# Mutating a minibinder against a TonB C-terminal domain-containing protein

The starting design was a 63-residue minibinder that laid its strands against a bacterial TonB C-terminal domain-containing protein.

Target sequence: MNRIIAFLFLMTFCSCDFIEKKKVYSNDILEEELQAFNWNDVDEYPTFESCDTSLDNANKKVCFENTLRQILNENLAKYKIIVSEEIHDTIQLKITIDSKGVFVINDIVSHEVTQEEIPQLDSLLRKSLDALPKIYPAIKRSQQVKIQFSLPVIIIIN

Starting binder sequence: QKYEGLKLFLAESPKNGTPYAFLRPKNMSKEELKKIYKSFKNEDIKEAFKEMLKKYYGIFEDE

Backbone model:
């Protein structure tokens, strides 16, 4: 009699631990996967490791943009292109910087003419941004958060 | 036409701070750049492009 009651108590304790772990896991994953902030919604912008972490937000943004610009310019300046038509397009770079500072190009959206005239452009942009220096992620309410944004790149070739 | 390379320029709209990136051949003349400036219909992009011209080419410095 007492052994059966003790066995039932042990089963109950295991169930409570399982339920508690399941709730924590579900909530944590849902919050992280669903919450992507816009660039302007965070308390602290992402920063490259080379940027001074004591900078205020305005100067952190400037340092990030300048560092990104330097990396892009160094790589893009190397490539010669030949086009048969004028190109006037707005390329949308859809970017995610996750809560660990991982930089990802989700998509590059461009006109068909741009893709046909410069077929290597997608790979050039991706390659230029593939081996970035370390990025400290954005901060919201003292937490490392994911941000998503679109950067328009206006291409003009006459 | 054959171009020596592309150059990416970042500028912000002075009106609302919207960031724009301009990808273009690095060997464009000032006259070609002014022609492109006049062709923009979107005012935010146009003003951002003007800021790029001021910063990198000295065009419109007195405006």
């Amino acid at each position: 009699m007492n052994r059966i009651i003790a066995f039932l108590f042990l089963m109950t304790f295991c169930s409570c631990d399982f339920i508690e772990k399941k709730k924590v896991y579900s909530n944590d994953i849902l919050e992280e996967e669903l919450q992507a902030f816009n660039w302007n919604d965070v308390d602290e912008y992402p920063t490259f490791e080379s940027c001074d972490t004591s900078l205020d937000n305005a100067n952190k943004k400037v340092c990030f943009e300048n560092t990104l610009r330097q990396i892009l310019n160094e790589n893009l300046a190397k490539y010669k292109i030949i086009v048969s038509e004028e190109i006037h397009d707005t390329i949308q770079l859809k970017i995610t910087i996750d809560s660990k500072g991982v930089f990802v190009i989700n998509d590059i959206v461009s006109h068909e003419v741009t893709q046909e005239e410069i077929p290597q452009l997608d790979s050039l942009l991706r390659k230029s941004l593939d081996a970035l220096p370390k990025i400290y992620p954005a901060i919201k309410r003292s937490q490392q958060v994911k941000i998503q944004f679109s950067l328009p790149v206006i291409i003009i070739i006459n | 036409q054959k171009y020596e390379g592309l150059k990416l320029f970042l500028a912000e709209s002075p009106k609302n701070g919207t960031p724009y990136a301009f990808l273009r051949p690095k060997n464009m003349s000032k006259e070609e750049l002014k022609k492109i400036y006049k062709s923009f219909k979107n005012e935010d992009i146009k003003e951002a492009f003007k800021e790029m011209l001021k910063k990198y080419y000295g065009i419109f410095e007195d405006e």

The binder's first strand formed backbone hydrogen bonds with target I81 and V83, while its third paired with the target strand carrying I154 and I156. Its second strand lay along the target helix containing R69, L72 and N73, and its helical region helped cover target I154 and I156.

All structures and binding changes described here were computed by a predictive model, not measured. Each trial made one mutation in the best design so far, called the parent.

## Trial 1: L to F at position 23

Binder L23, in the third strand, rested against target V153 and I155 and shared backbone hydrogen bonds with I154 and I156. With phenylalanine in its place, predicted affinity fell, and the parent was kept. The variant could not be placed reliably, so crowding by the larger ring is only a possible explanation.

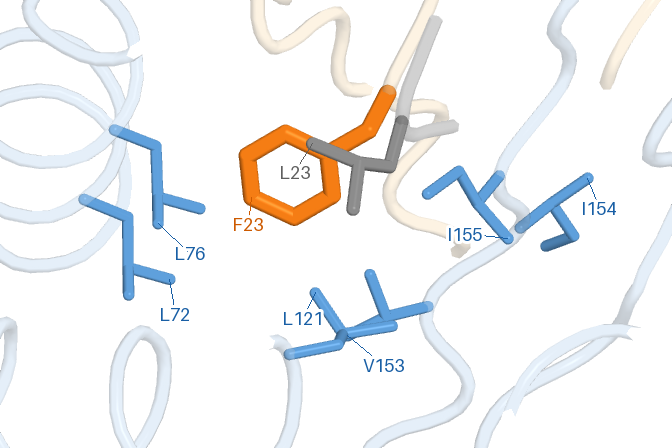
L to F at position 23 is shown with the old side chain in gray, the new one in orange and target residues, including V153 and I155, in blue. In every panel, a dashed line is a polar contact in that particular model; the discussion ignores those that don't recur across predictions.

## Trial 2: L to K at position 23

The same leucine, beside target V153 and I155, was changed to lysine. This variant ranked lower and was discarded. Its pose was uncertain, but a charged group would probably be costly among these hydrophobic side chains.

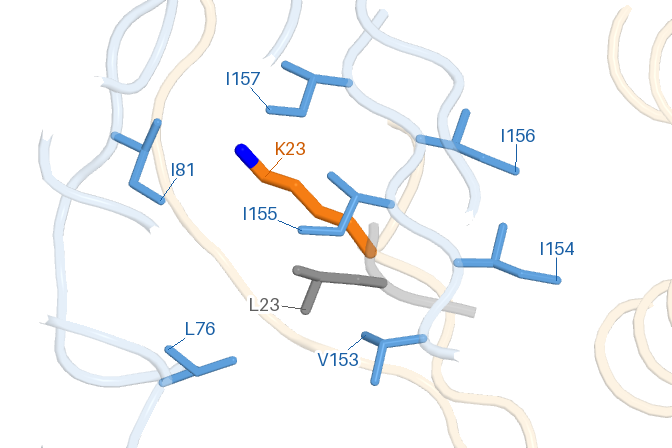
L to K at position 23 is shown near target L76, V153 and I155.

## Trial 3: Q to N at position 1

Binder Q1 began the first strand, hydrogen bonding to target V83 backbone to backbone. Shortening it to asparagine was predicted to impair binding, so glutamine stayed. No dependable pose emerged, and the original backbone contact does not explain the result.

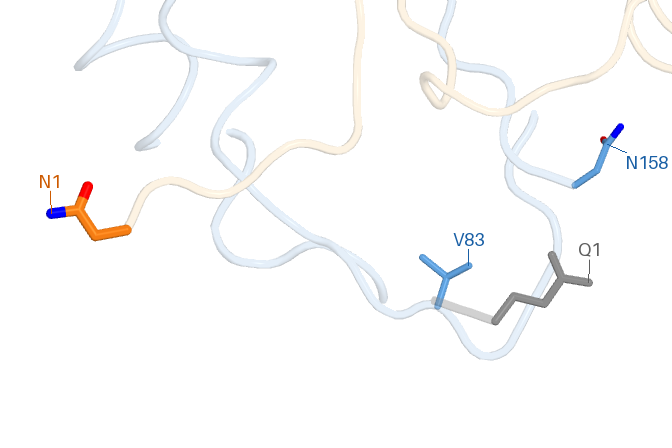
Q to N at position 1 is overlaid on the parent's pose beside target V83 and N158.

## Trial 4: L to M at position 6

In the binder's second strand, L6 leaned on target I81. Methionine brought a predicted loss and was not kept. Branched leucine may suit this surface better than a more flexible chain, although the variant's placement was too uncertain to tell.

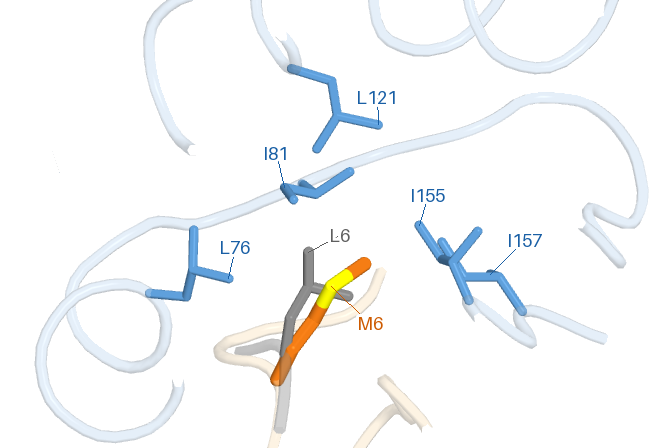
L to M at position 6 is shown with target L76, I81 and I157.

## Trial 5: A to F at position 21

Binder A21, in the third strand, touched target V153 and paired with the backbone of I154. When it became phenylalanine, predicted affinity rose sharply, and the variant became the parent.

F21 preserved those contacts and also reached target R69. The ring probably filled space between the target's strand and helix that a methyl group had left open. Its flat face would also suit the long side chain of arginine.

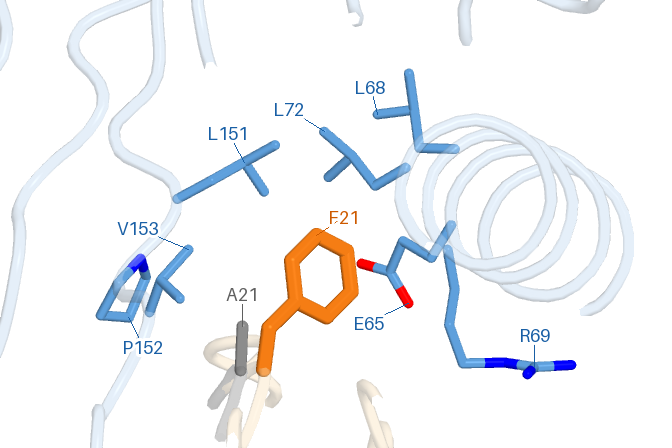
A to F at position 21 is shown among target E65, R69, L72 and V153.

## Trial 6: L to S at position 10

In the new parent, L10 of the binder's second strand lay against target E65, N66 and R69. The modelled interface deteriorated with serine, so leucine was retained. S10 touched R69 and hydrogen bonded to it but no longer reached E65 or N66. The new bond apparently did not make up for the reduced coverage of the helix.

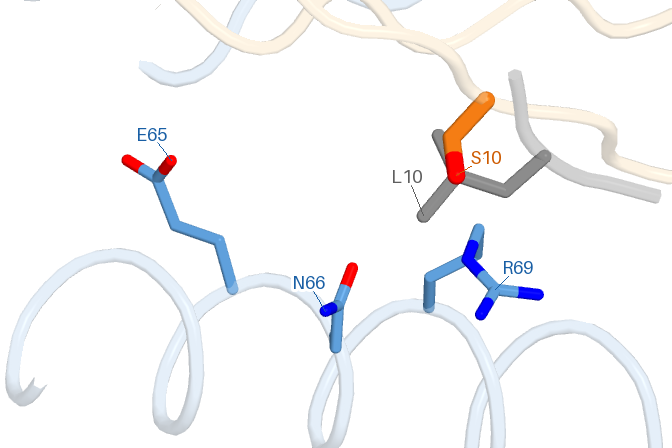
L to S at position 10 is shown beside target E65, N66 and R69.

## Trial 7: F to T at position 21

Binder F21, which spanned target R69 and V153, was replaced by threonine. The predicted loss was large, and the parent stood. T21 held on to V153 and the backbone bond with I154 but lost R69, while binder F40 lost contact with target H88. This suggests that the benefit of F21 depended on its reach toward the helix.

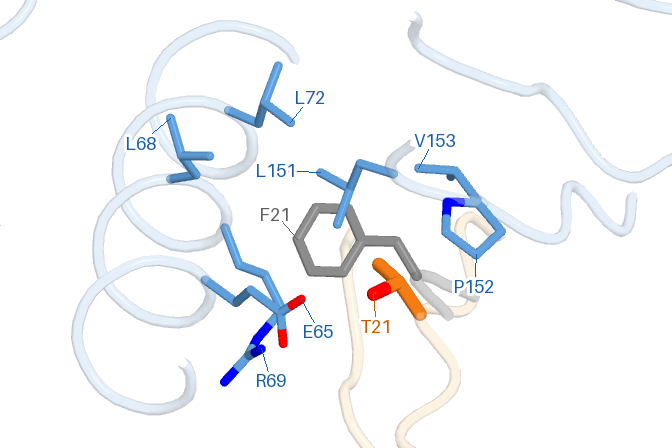
F to T at position 21 is shown with target R69, L72 and V153.

## Trial 8: F to I at position 21

Isoleucine was next substituted for the binder's ring between target R69 and V153. The variant ranked far lower and was dropped. It had no reliable pose, but the result suggests that hydrophobic character alone was insufficient. Like threonine, isoleucine branches near the backbone and lacks the length and flat surface of phenylalanine.

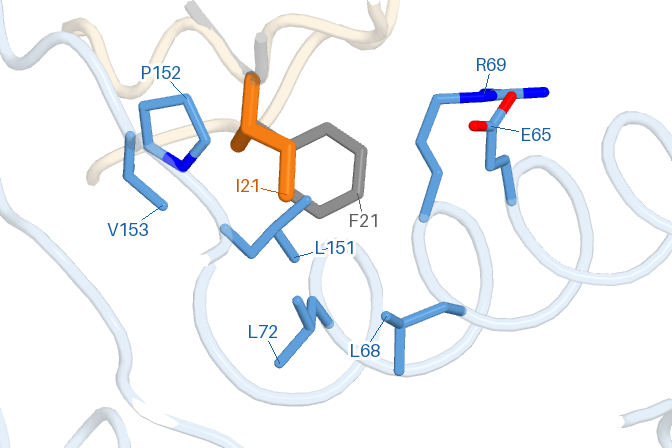
F to I at position 21 is shown with target L68, R69 and V153.

## Trial 9: L to D at position 10

Binder L10, still against target E65, N66 and R69, was changed to aspartate. Predicted affinity fell, leaving the parent unchanged. D10 formed a salt bridge with R69 but, like serine, gave up E65 and N66. Broad packing on the helix seemed to matter more here than a polar bond to arginine.

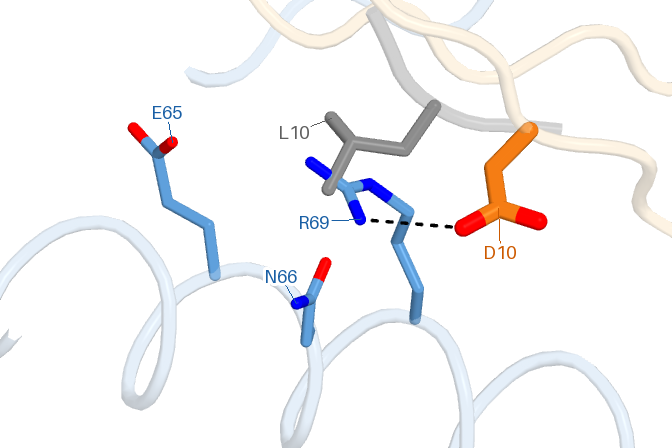
L to D at position 10 is shown beside target E65, N66 and R69.

## Trial 10: F to D at position 9

Binder F9, in the second strand, only grazed target R69. Aspartate was predicted to improve binding, and the mutation was carried forward.

D9 itself made little contact with R69. Elsewhere, binder Y3 gained packing against target I81, and binder E4 formed a salt bridge with target K80. Binder L6 gained a backbone hydrogen bond with target L76 while losing touch with I157. A negative charge near arginine or a small shift of the strands may have helped, but the local contacts do not establish a cause.

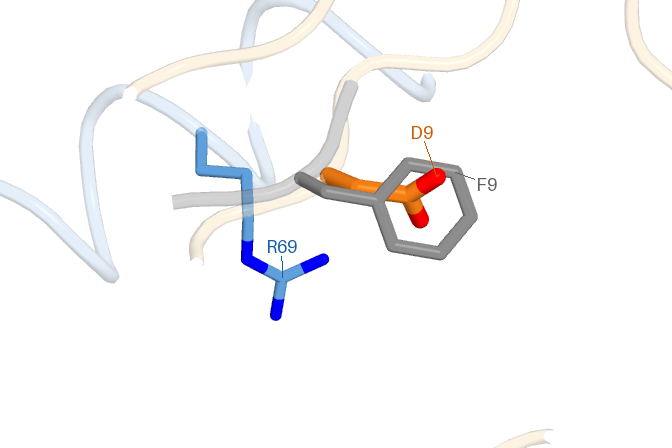
F to D at position 9 is shown with target R69.

## Trial 11: Q to Y at position 1

Binder Q1, paired with the backbone of target V83, was changed to tyrosine. Predicted affinity was essentially unchanged, and the parent was kept. Y1 preserved the backbone bond and added packing against V83, which binder Y3 ceased to touch. Other contacts also came and went, and the changes may have offset one another.

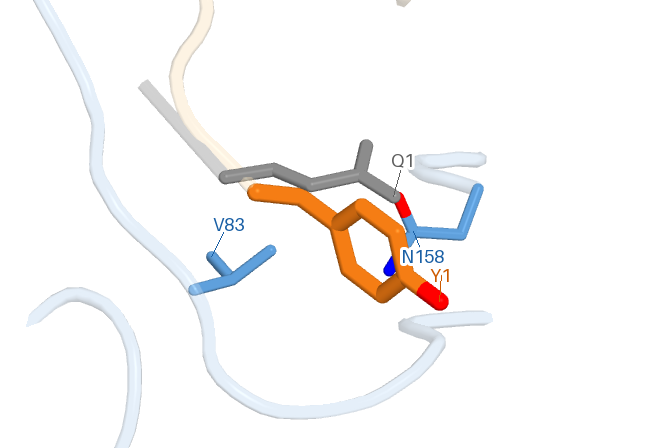
Q to Y at position 1 is shown near target V83 and N158.

## Trial 12: K to Y at position 7

Binder K7, in the second strand, made only marginal contact with target N73. With tyrosine there, the modelled interface improved, and this variant became the parent.

Y7 lay against N73 and hydrogen bonded to target R69. Binder L6 and L8 gained backbone hydrogen bonds to target A77 and R69, respectively, and binder L23 reached target L76, although binder E4 lost packing against target K80. Tyrosine combines a broad ring with a polar tip, which probably helped seat the strand on this polar part of the helix.

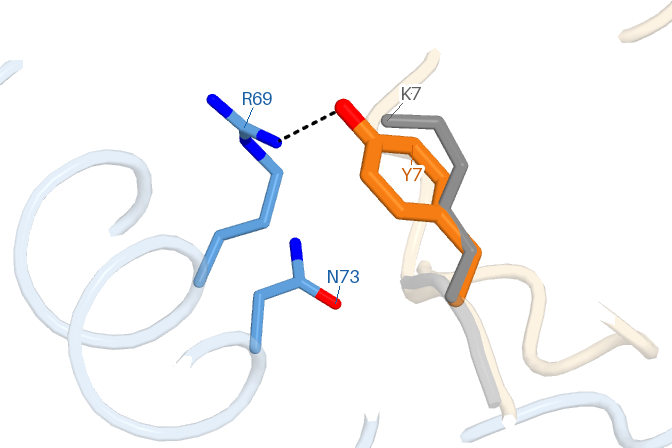
K to Y at position 7 is shown with target R69 and N73.

## Trial 13: R to F at position 24

In this parent, R24 of the binder's third strand just brushed target I156. The phenylalanine variant ranked about level and was not adopted. F24 was similarly peripheral, which may explain the indifference. Shifts elsewhere, including a new salt bridge from binder E12 to target K61, brought no net predicted gain.

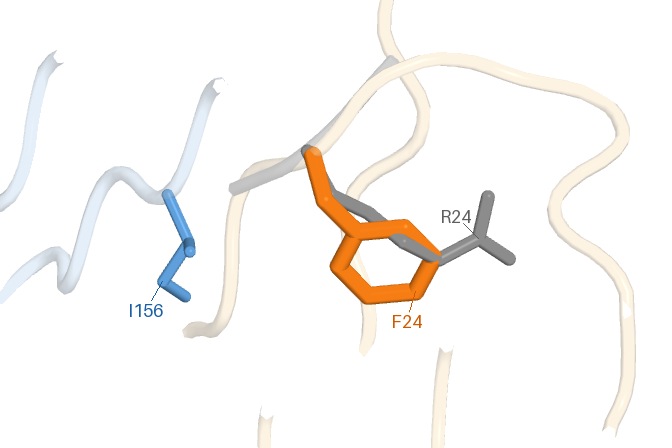
R to F at position 24 is shown beside target I156.

## Trial 14: F to K at position 22

Binder F22, in the third strand, covered target I154 and I156. Lysine caused a steep fall in predicted affinity and was rejected. The complex could not be modelled with confidence, but replacing a ring with a flexible, charged chain plausibly disrupted the hydrophobic packing over these isoleucines.

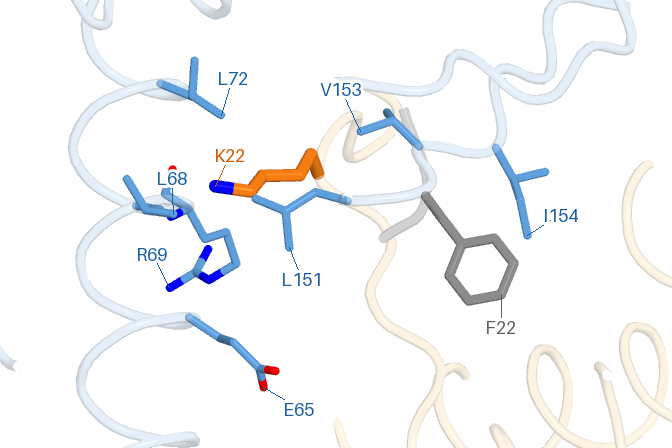
F to K at position 22 is overlaid on the parent's pose, with target R69, V153 and I154 among the residues drawn.

## Trial 15: L to F at position 23

The mutation from trial 1 was repeated in the current parent, where binder L23 touched target L76, V153 and I155. The modelled interface deteriorated greatly, and leucine stayed.

F23 kept these contacts and its backbone bonds, and also reached target L125. However, binder Y3 lost its packing against target I81, and binder L6 lost both its packing and its backbone bond with target L76. The bulkier ring probably made room for itself by displacing neighboring parts of the binder.

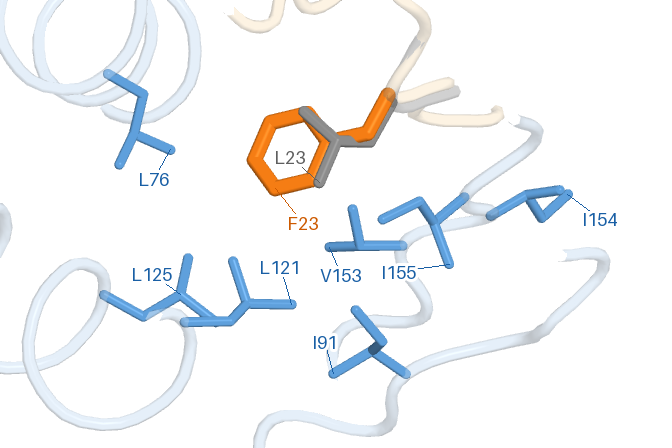
L to F at position 23 is shown among target L76, L125, V153 and I155.

## Trial 16: F to A at position 22

Binder F22, lying over target I154 and I156, was trimmed to alanine. A large predicted loss followed, and the parent was retained. No trustworthy pose was available. Since lysine and alanine fared similarly, removal of the ring is a likelier common cause than charge.

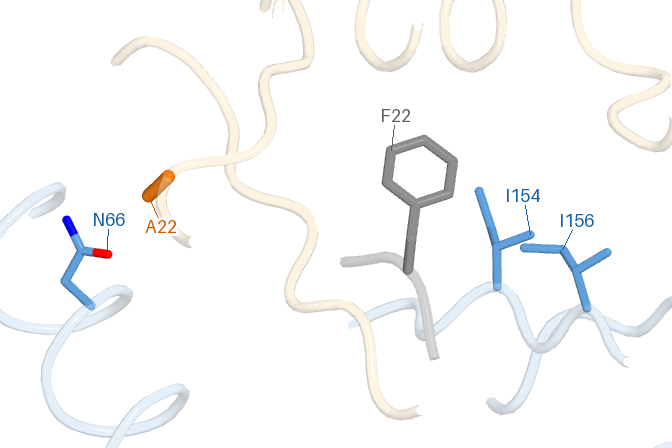
F to A at position 22 is overlaid on the parent's pose near target N66, I154 and I156.

## The final design

The best design was the parent established in trial 12. It carried A to F at position 21, F to D at position 9 and K to Y at position 7. It ranked far higher than the start, and its interface was predicted with confidence.

Final binder sequence: QKYEGLYLDLAESPKNGTPYFFLRPKNMSKEELKKIYKSFKNEDIKEAFKEMLKKYYGIFEDE

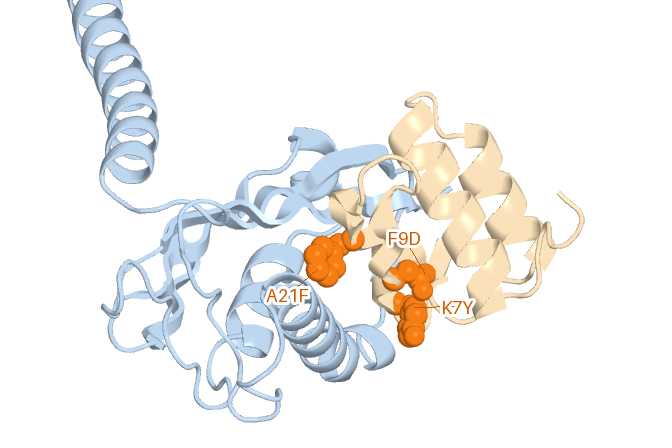
The final complex is shown with the target in pale blue, the binder in pale orange and the side chains that differ from the start as orange spheres.

## What this target wants from a binder

The predictions favored a framework of backbone hydrogen bonds, joining binder positions 1 and 3 to target V83 and I81, and binder positions 21 and 23 to target I154 and I156. On the binder's third strand, they favored hydrophobic side chains of particular sizes: phenylalanine at 21 to span target V153 and R69, phenylalanine at 22 to cover I154 and I156, and leucine at 23 to fit against L76, V153 and I155.

Along the target helix, the preferred binder residues were leucine at 6 and 10 for packing, tyrosine at 7 to engage target R69 and N73, and aspartate over phenylalanine at 9, for less certain reasons. Position 24 tolerated phenylalanine, and position 1 tolerated tyrosine but not asparagine.

The predictions argued against small or beta-branched residues at binder position 21, removal of the ring at 22, and extra bulk or positive charge at 23. They also disfavored trading leucine at 10 for a short polar residue, even one able to bond with target R69.